# Fitting a minibinder to a bacterial ABC transporter ATPase

How can a small protein cover a surface where greasy side chains, backbone groups and charged residues lie side by side? Burying nonpolar atoms is favorable, but polar groups stripped of water need new partners. This site on a bacterial ABC transporter ATPase poses that problem to a 64-residue minibinder.

Target sequence: MNIDYQEHLPADFNNDSRVWIYQCNRLFTIHEALQIEDILKTFVASWHSHGTPVTGYANLFFGQFIVLIADETRSGVSGCSTDSSVRMIKDIEQMFNVLLFDRLLLGFLVKERVQMVPMAQLKYAIENNFIEPSALYFNNTVLTLEQLRGKWLMPLKESWVAKDHRFSSLFEKSEVN

Starting binder: MMTEEQIEYLKEFTDEPYDLKYETSTEARKFIKFVKEEVGDKNLGEKEFEKLFNKLLKERLESR

The two are predicted to dock like this:
């Protein structure tokens, strides 16, 4: 199974291109994914920020993550507006009856499927070995194409989660005296 | 081109949950288009179509 998502990213966009990731609370069907692909292509074709066309990319990854990318160096604009893209994402939420703005679900790649764990259950999941500290985690906090290429799907123990005060003790190993 | 049985088989396939068969929705679209093109003007029976479809799917998954 090939999980190298980087090959599907726009090769000709600058590394500082802006990235937005919208994580769905469930896996779409293949049919739903095809409908979303049409919606995303239509959106990108007409995408404007402050009246200027955006050099953009959009796709649905792993049947669960809508990824938007804007190369501001080509469009000649800085600080791209999110108004139209957020409206499009809300339309998808209503169309498919899903949540795409829930930041309290953590996504993991387990046995070739995306698994969602509520943040409130992470401590329990790690303590009971449902999630290993080395598990591949979808770090949706990436902001640039460079970060998306290198730091999106990464070991949980190497992510911000392992440094967060709520969770950092879960990743510390006991010292042998 | 495609028969009613072939269309129904493809429809049932696309109602399955998405999985890592396709890294993106664009790749899923490309596969469906490729299947339609491979069927083209071939006059396949139901079993022949299902065999072709499963062969193409297996080759797609193995090439990734």
């Amino acid at each position: 199974m090939n999980i190298d998502y980087q090959e599907h990213l726009p090769a000709d966009f600058n590394n500082d291109s802006r990235v937005w990731i919208y994580q769905c609370n469930r896996l779409f069907t293949i049919h739903e994914a095809l409908q979303i692909e049409d919606i995303l292509k239509t959106f990108v074709a007409s995408w404007h920020s402050h009246g200027t066309p955006v050099t953009g990319y959009a796709n649905l990854f792993f049947g669960q993550f809508i990824v938007l990318i804007a190369d501001e160096t080509r469009s000649g604009v800085s600080g791209c507006s999110t108004d139209s893209s957020v409206r499009m994402i809300k339309d998808i939420e209503q169309m498919f009856n899903v949540l795409l703005f829930d930041r309290l679900l953590l996504g993991f790649l387990v046995k070739e499927r995306v698994q969602m764990v509520p943040m409130a259950q992470l401590k329990y999941a790690i303590e009971n070995n449902f999630i290993e500290p080395s598990a591949l985690y979808f770090n949706n906090t990436v902001l640039t194409l460079e970060q998306l290429r290198g730091k999106w799907l990464m070991p949980l123990k190497e992510s911000w989660v392992a440094k967060d005060h709520r969770f950092s003790s879960l990743f510390e190993k006991s010292e042998v005296n | 081109m495609m028969t009613e049985e072939q269309i129904e088989y493809l429809k049932e396939f696309t109602d399955e949950p998405y999985d890592l068969k396709y890294e993106t929705s664009t790749e899923a679209r490309k596969f469906i288009k490729f299947v339609k093109e491979e069927v083209g003007d071939k006059n396949l029976g139901e079993k022949e179509f299902e065999k072709l479809f499963n062969k193409l799917l297996k080759e797609r998954l193995e090439s990734r």

The binding verdicts here rest on predicted structures, so both are computed rather than measured. Each variant carries mutations in the binder and is compared with the parent, the best design so far.

## The binder's loop and its flanking helices

Variant 1 combines Y18->D and R29->F. In the loop, Y18 lies against target L27, T29, I30, A33, F62 and G63, and its backbone hydrogen-bonds to target F28. In helix 2, R29 contacts target L34 and forms salt bridges with target E37 and D38. Is this binder better, worse or equivalent?

Prediction: Far worse. No reliable bound arrangement emerges. Putting a charge on a nonpolar patch and removing the salt bridges could each be responsible.

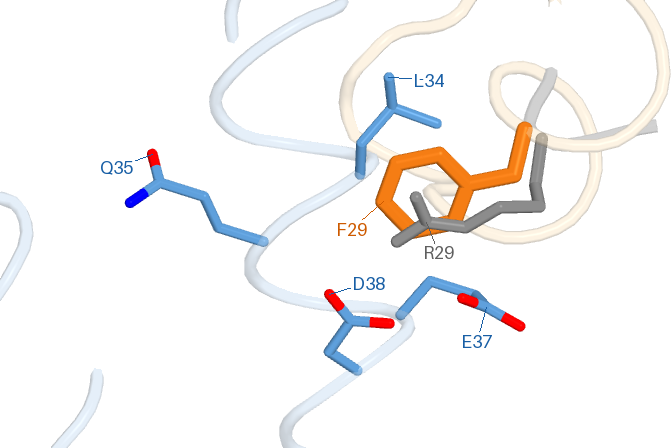
R29->F overlaid on the parent's pose near target L34, E37 and D38, with the old side chain gray, the new one orange and target residues blue. These views use one predicted model apiece and draw its polar contacts as dashes; the text goes by what most predictions agree on, which may be fewer bonds.

Variant 2 makes the loop mutations L20->I and T24->S. L20 touches target M1, F62 and E112, while T24 touches target H8, N59 and F61. Is this a better binder than the parent?

Prediction: No, it is a much poorer one, with no dependable placement on the target. Both mutations are conservative, which suggests that at least one position is sensitive to side-chain shape.

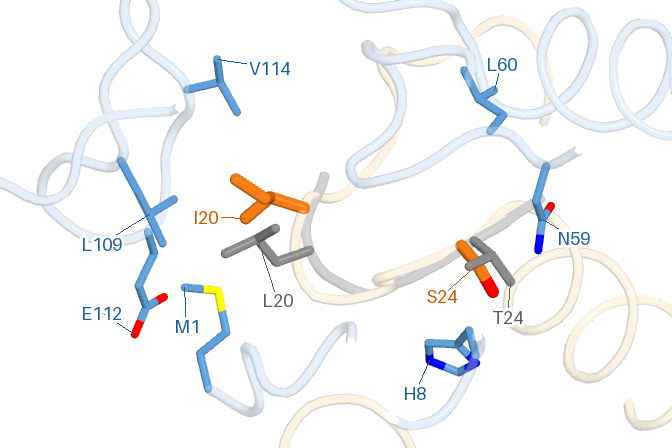
L20->I and T24->S near target M1, H8, N59 and E112.

Variant 3 brings P17->Y, L20->F and R29->E. Loop residue P17 only grazes target L27 through I30 and R113, L20 rests on target F62, and R29 pairs with target E37 and D38. How does engagement change?

Prediction: It weakens sharply, leaving the bound position uncertain. Glutamate may be repelled by the acidic pair, though the new rings could also interfere.

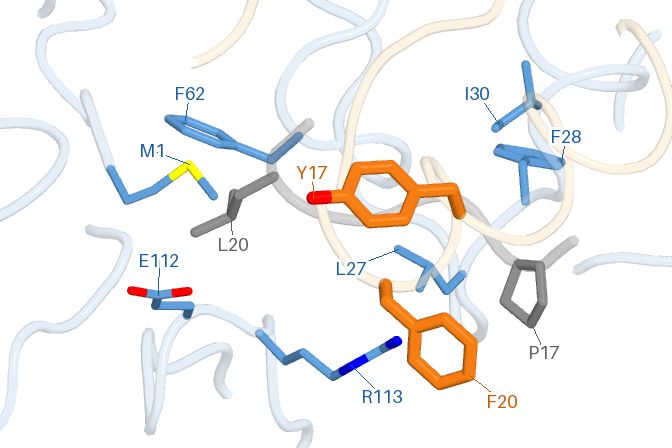
P17->Y and L20->F overlaid on the parent's pose near target L27, F62 and R113.

Variant 4 carries F13->K, T14->L and Y18->K. In helix 1, F13 leans on target I30, and T14 makes backbone hydrogen bonds with target I30 and H31. Y18 covers the neighboring patch. How does binding shift, if at all?

Prediction: It shifts far downward, and no convincing complex forms. Lysines are probably poor substitutes for rings on this largely nonpolar surface.

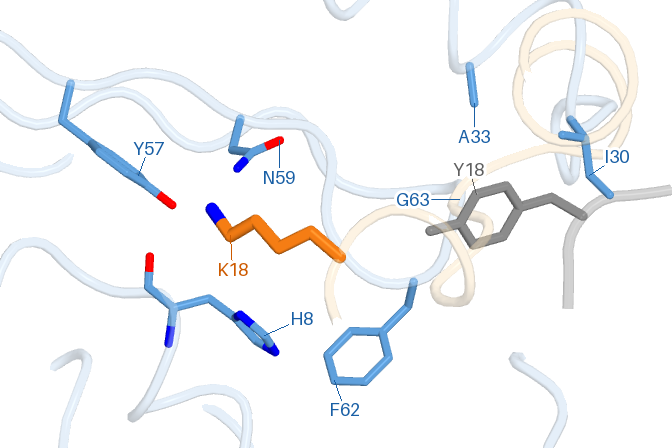
Y18->K overlaid on the parent's pose near target I30, A33 and F62.

Variant 5 joins P17->V to E27->S and A28->E in helix 2. P17 sits at the interface's edge, E27 touches target H8, and A28 brushes target L34. Does this disrupt association?

Prediction: Yes, severely, with no trustworthy placement. The modest original contacts do not explain so large a loss.

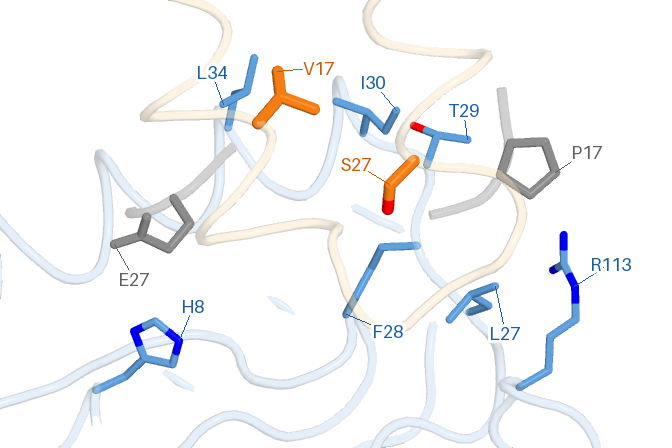
P17->V and E27->S overlaid on the parent's pose near target H8, L27 and I30.

Variant 6 has only S25->R. At the start of helix 2, S25 nestles against target A33, E37 and L60, hydrogen-bonding to target N59 and the backbone of L60. Better, worse or equivalent?

Prediction: Far worse, without a well-defined complex. Arginine is probably too large for the space that serine occupies.

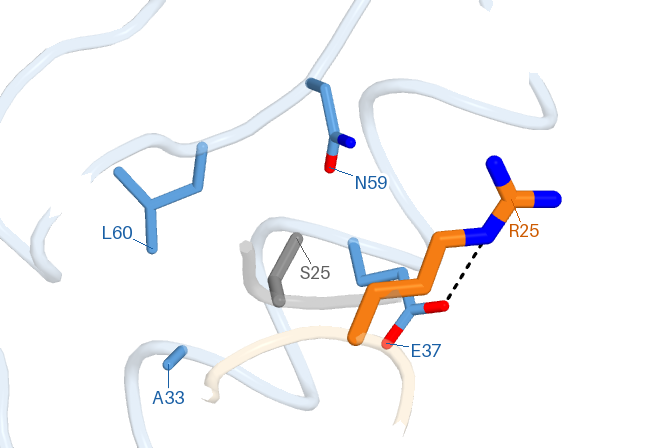
S25->R near target A33, E37, N59 and L60.

Variant 7 combines T14->D, E23->Y and S25->N. T14 holds target I30 and H31, and S25 bonds to target N59 and L60. Loop residue E23 touches target H8, shares a backbone hydrogen bond with target F62, and lies near the similarly charged target E7. Does this variant outdo the parent?

Prediction: No, it is far poorer, and its contacts cannot be assigned reliably. Crowding at binder position 25 is plausible, but the other mutations may contribute.

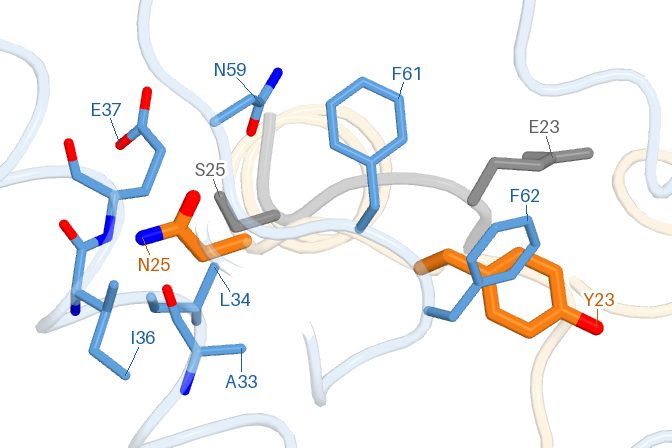
E23->Y and S25->N overlaid on the parent's pose near target E37, N59 and F62.

## The binder's C-terminal end and central loop

Variant 8 pairs A28->R with R64->K. A28 skims target L34, while the terminal R64 forms a salt bridge with target E7 and a hydrogen bond with target H8. What happens to engagement?

Prediction: It weakens greatly, with no clear docking position. Lysine preserves the terminal charge, so suspicion falls on the added bulk at binder position 28, although this is not tested alone.

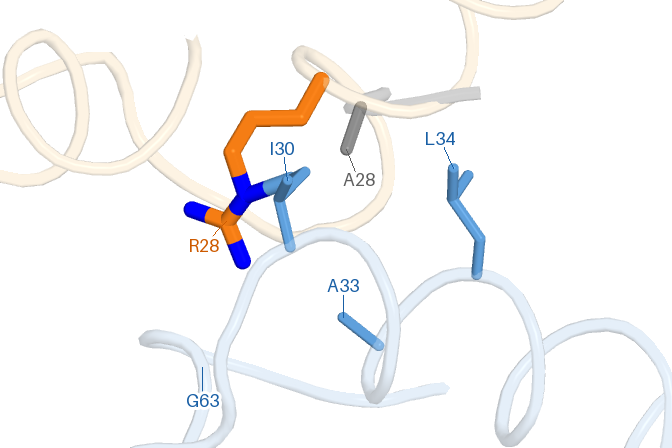
A28->R near target I30, A33 and L34.

Variant 9 makes E16->G, Y18->F and E23->K, all in the loop. The backbone of E16 bonds to target I30, Y18 covers the patch around target L27 and F62, and E23 sits near target E7. Which way, if any, does binding move?

Prediction: Strongly upward, and this variant becomes the parent. G16, F18 and K23 preserve the backbone hydrogen bonds. F18 keeps the ring's contacts except target T29, K23 adds target I3, and binder L20 reaches target R113. Relief of charge repulsion, loss of the hydroxyl and glycine's backbone freedom could each help, but their effects cannot be separated.

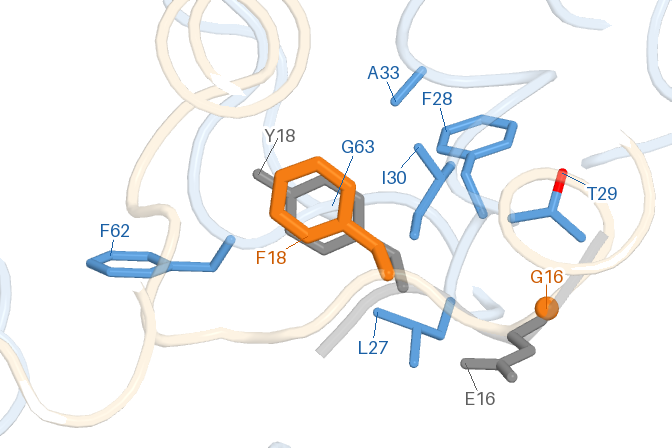
Y18->F and E16->G near target L27, F28, I30 and F62.

Variant 10 introduces L20->P alone. In the new parent, L20 lies against target F62 and R113. Is association disrupted?

Prediction: No, it is promoted, and the mutation is carried forward. P20 retains only target F62, while binder K21 gains a salt bridge with target E112. Binder S25 gains a hydrogen bond to the backbone of target A33, losing one to target N59 and its packing against target L60. Proline may stiffen the loop in a suitable shape.

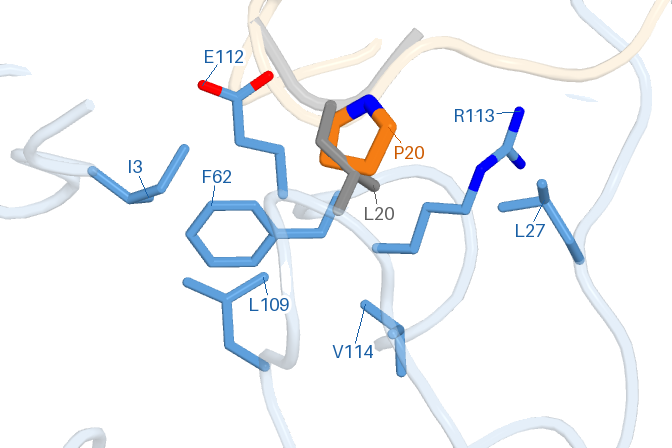
L20->P near target F62, E112 and R113.

Variant 11 carries R60->Y and R64->I. R60, in helix 3, has no consistent target contact, and R64 pairs with target E7. Is the result better, worse or equivalent?

Prediction: Better, so both mutations enter the parent. Y60 also lacks a steady partner, and I64 merely grazes target N2. The bridge to target E7 disappears, and binder K21 keeps its bridge to target E112 but loses its packing there. These contacts do not explain the gain.

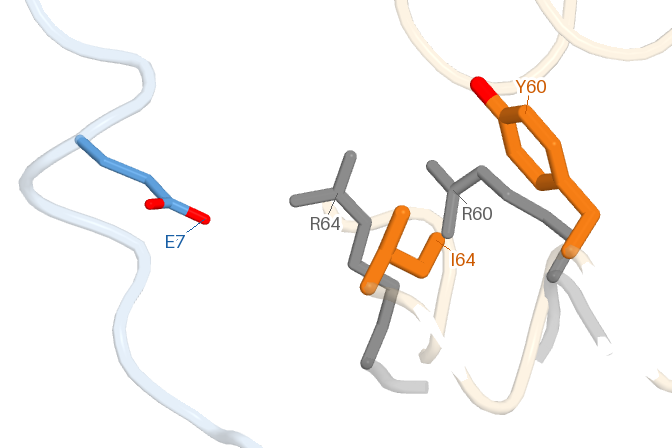
R64->I and R60->Y shown with target E7.

## Around the target's nonpolar patch

Variant 12 combines T14->N, F18->Y and P20->V. T14 contacts target I30 and H31, F18 covers target L27, A33, F62 and G63, and P20 meets target F62. Is this a better binder than its parent?

Prediction: No, it is much poorer. The mutated positions keep their contacts, and V20 adds target E112. However, binder K23 loses a hydrogen bond to target N2, and binder E27 bonds to target H8 while approaching the negative target E7. Losing proline's constraint or restoring the hydroxyl may subtly shift the loop.

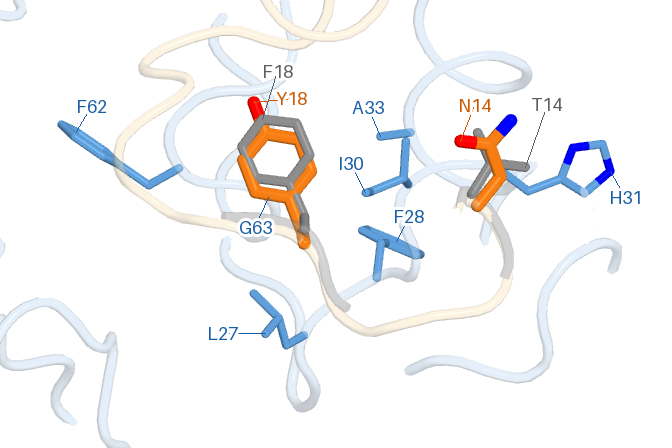
F18->Y and T14->N near target L27, I30, H31 and F62.

Variant 13 makes F18->V and K23->V. F18 spans the nonpolar patch, while K23 touches target I3 and H8 and bonds to the backbones of target N2 and F62. How does engagement respond?

Prediction: It weakens greatly. V18 keeps its backbone bond and touches target I30 and G63, but loses target L27, A33 and F62. V23 gains packing against target Y5, F61 and F62 while losing target N2 and I3. The new contacts apparently cannot replace the reach of the ring, the lysine or both.

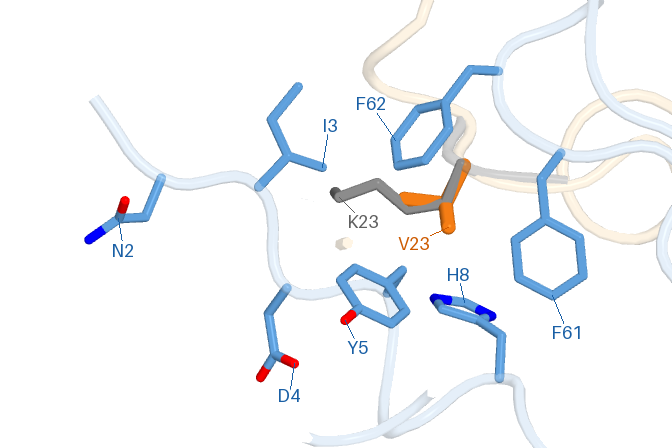
K23->V near target N2, I3, Y5, H8 and F62.

Variant 14 brings F18->S, P20->K and T26->R. F18 and P20 both meet target F62, and T26, in helix 2, hydrogen-bonds to target E37 and N59. Does binding shift, and in which direction?

Prediction: It falls steeply, and the binder finds no credible resting place. Losing the ring, loosening the loop and replacing a compact hydrogen-bonding residue could all contribute.

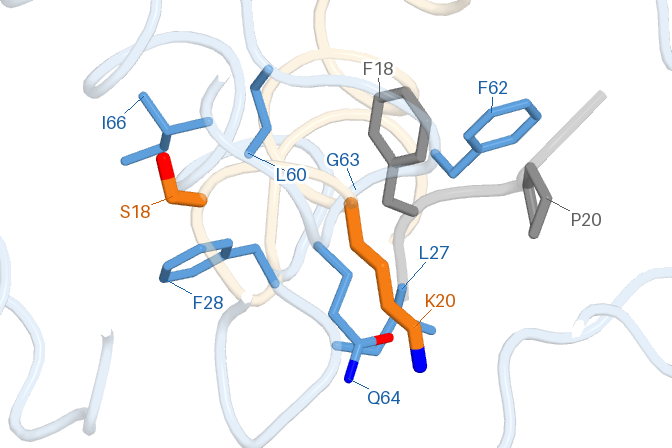
F18->S and P20->K overlaid on the parent's pose near target L27, F28 and F62.

## Along the target's helix and neighboring strand

Variant 15 carries T14->N, K21->N and S25->L. T14 holds target I30 and H31, and loop residue K21 touches target M1 and pairs with target E112. S25 sits against target A33 and E37, with a backbone bond to target L60. Do these mutations disrupt association?

Prediction: Yes, severely. N14 loses packing against target H31, and N21 loses the salt bridge. L25 adds target L34 but lacks serine's hydrogen bonds, and those of binder T26 and R29 also vanish. Leucine may wedge helix 2 out of position, consistent with the other large replacements for S25.

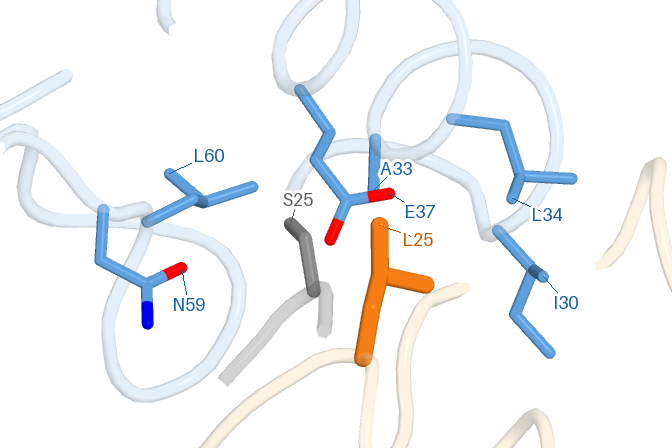
S25->L near target A33, L34, E37 and L60.

Variant 16 pairs P17->Q with F18->L. P17 lightly brushes target L27 through I30, and F18 covers target L27, A33, F62 and G63. Better binder, worse binder or equivalent?

Prediction: Far worse. Q17 settles against target L27. Like valine, L18 keeps the backbone bond but packs only against target I30 and G63. This suggests that the patch needs a broad ring as well as nonpolar character, though losing P17 may also matter.

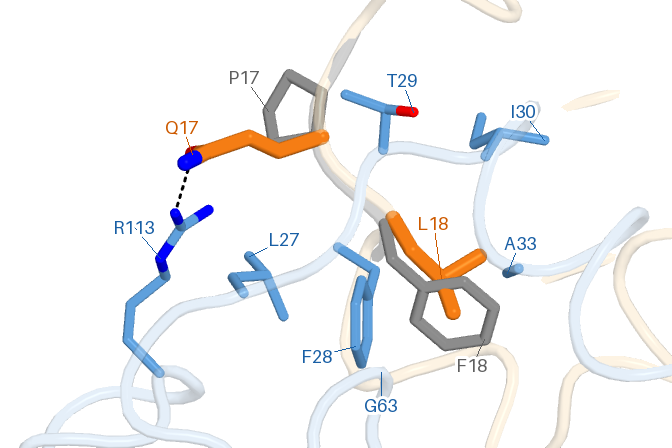
F18->L and P17->Q near target L27, I30, A33 and G63.

Variant 17 combines F13->Y, P20->D and T24->S. F13 rests on target I30, P20 on target F62, and T24 on target H8, N59 and F61. Does it bind better than the parent?

Prediction: No, far more poorly, with no dependable bound structure. Each mutation makes a packing residue more polar, which may make burial less favorable.

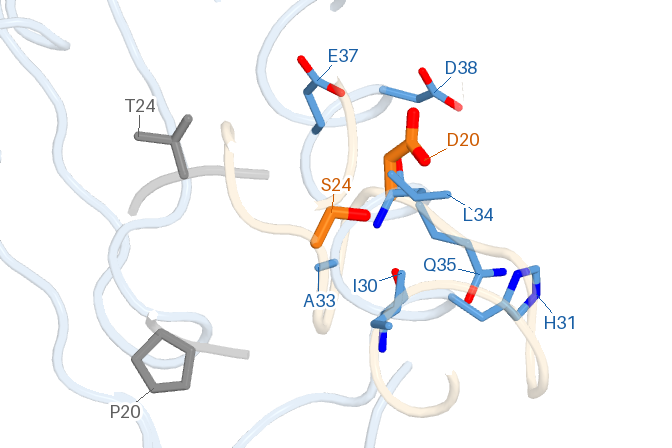
P20->D and T24->S overlaid on the parent's pose, with target I30, A33, L34 and E37.

Variant 18 makes D15->T and R29->K. D15, in helix 1, scarcely meets target T29 and H31. R29 bridges target E37 and D38 and bonds to the backbone of target L34, close to the positive target K41. How is engagement affected?

Prediction: It weakens greatly. T15 remains peripheral. K29 still touches target L34 and pairs with target E37, but loses the bridge to target D38 and the hydrogen bond. Binder S25 also loses its bond to target A33. Charge alone probably cannot replace arginine's broad, hydrogen-bonding guanidinium group, although D15->T may share the blame.

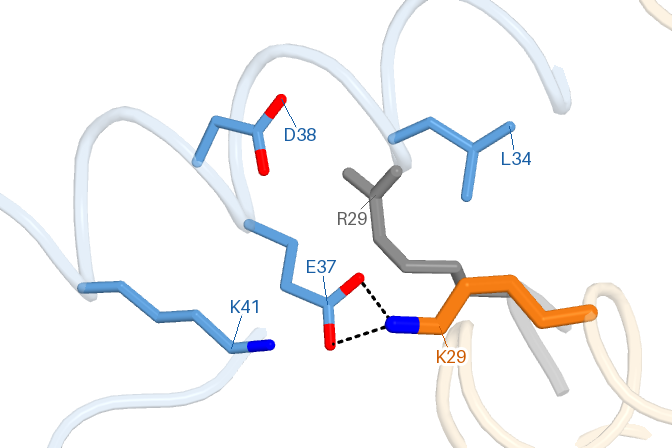
R29->K near target L34, E37, D38 and K41.

## The whole interface

The best design is variant 11, which carries E16->G, Y18->F, L20->P, E23->K, R60->Y and R64->I. Its interface is modelled with confidence, and it is predicted to bind far better than the starting design.

Final binder: MMTEEQIEYLKEFTDGPFDPKYKTSTEARKFIKFVKEEVGDKNLGEKEFEKLFNKLLKEYLESI

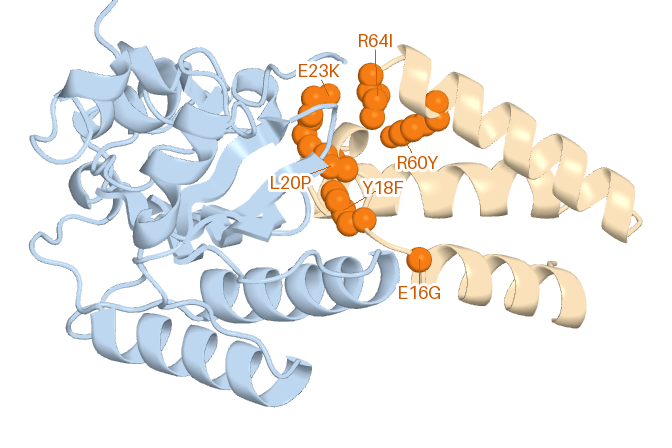
The final complex, with the target pale blue, the binder pale orange and side chains that differ from the start as orange spheres.

The predictions favor a binder whose backbone, at positions 14, 16, 18, 23 and 25, hydrogen-bonds to the backbone of target F28, I30, H31, L60 and F62. On that framework, they favor phenylalanine at binder position 18 over the nonpolar patch, proline at 20, a small serine at 25, and arginine at 29 facing target E37 and D38. Binder F13 and T24 add packing, T26 adds hydrogen bonds, K21 pairs with target E112, and K23 reaches the target's N-terminal segment.

Only binder positions 20 and 25 are tested alone, so the other preferences are inferred from combinations. Within that limit, the predictions favor avoiding bulk at 25, charged or nonaromatic residues at 18, negative charge near target E7, and even conservative replacements for T24 or R29.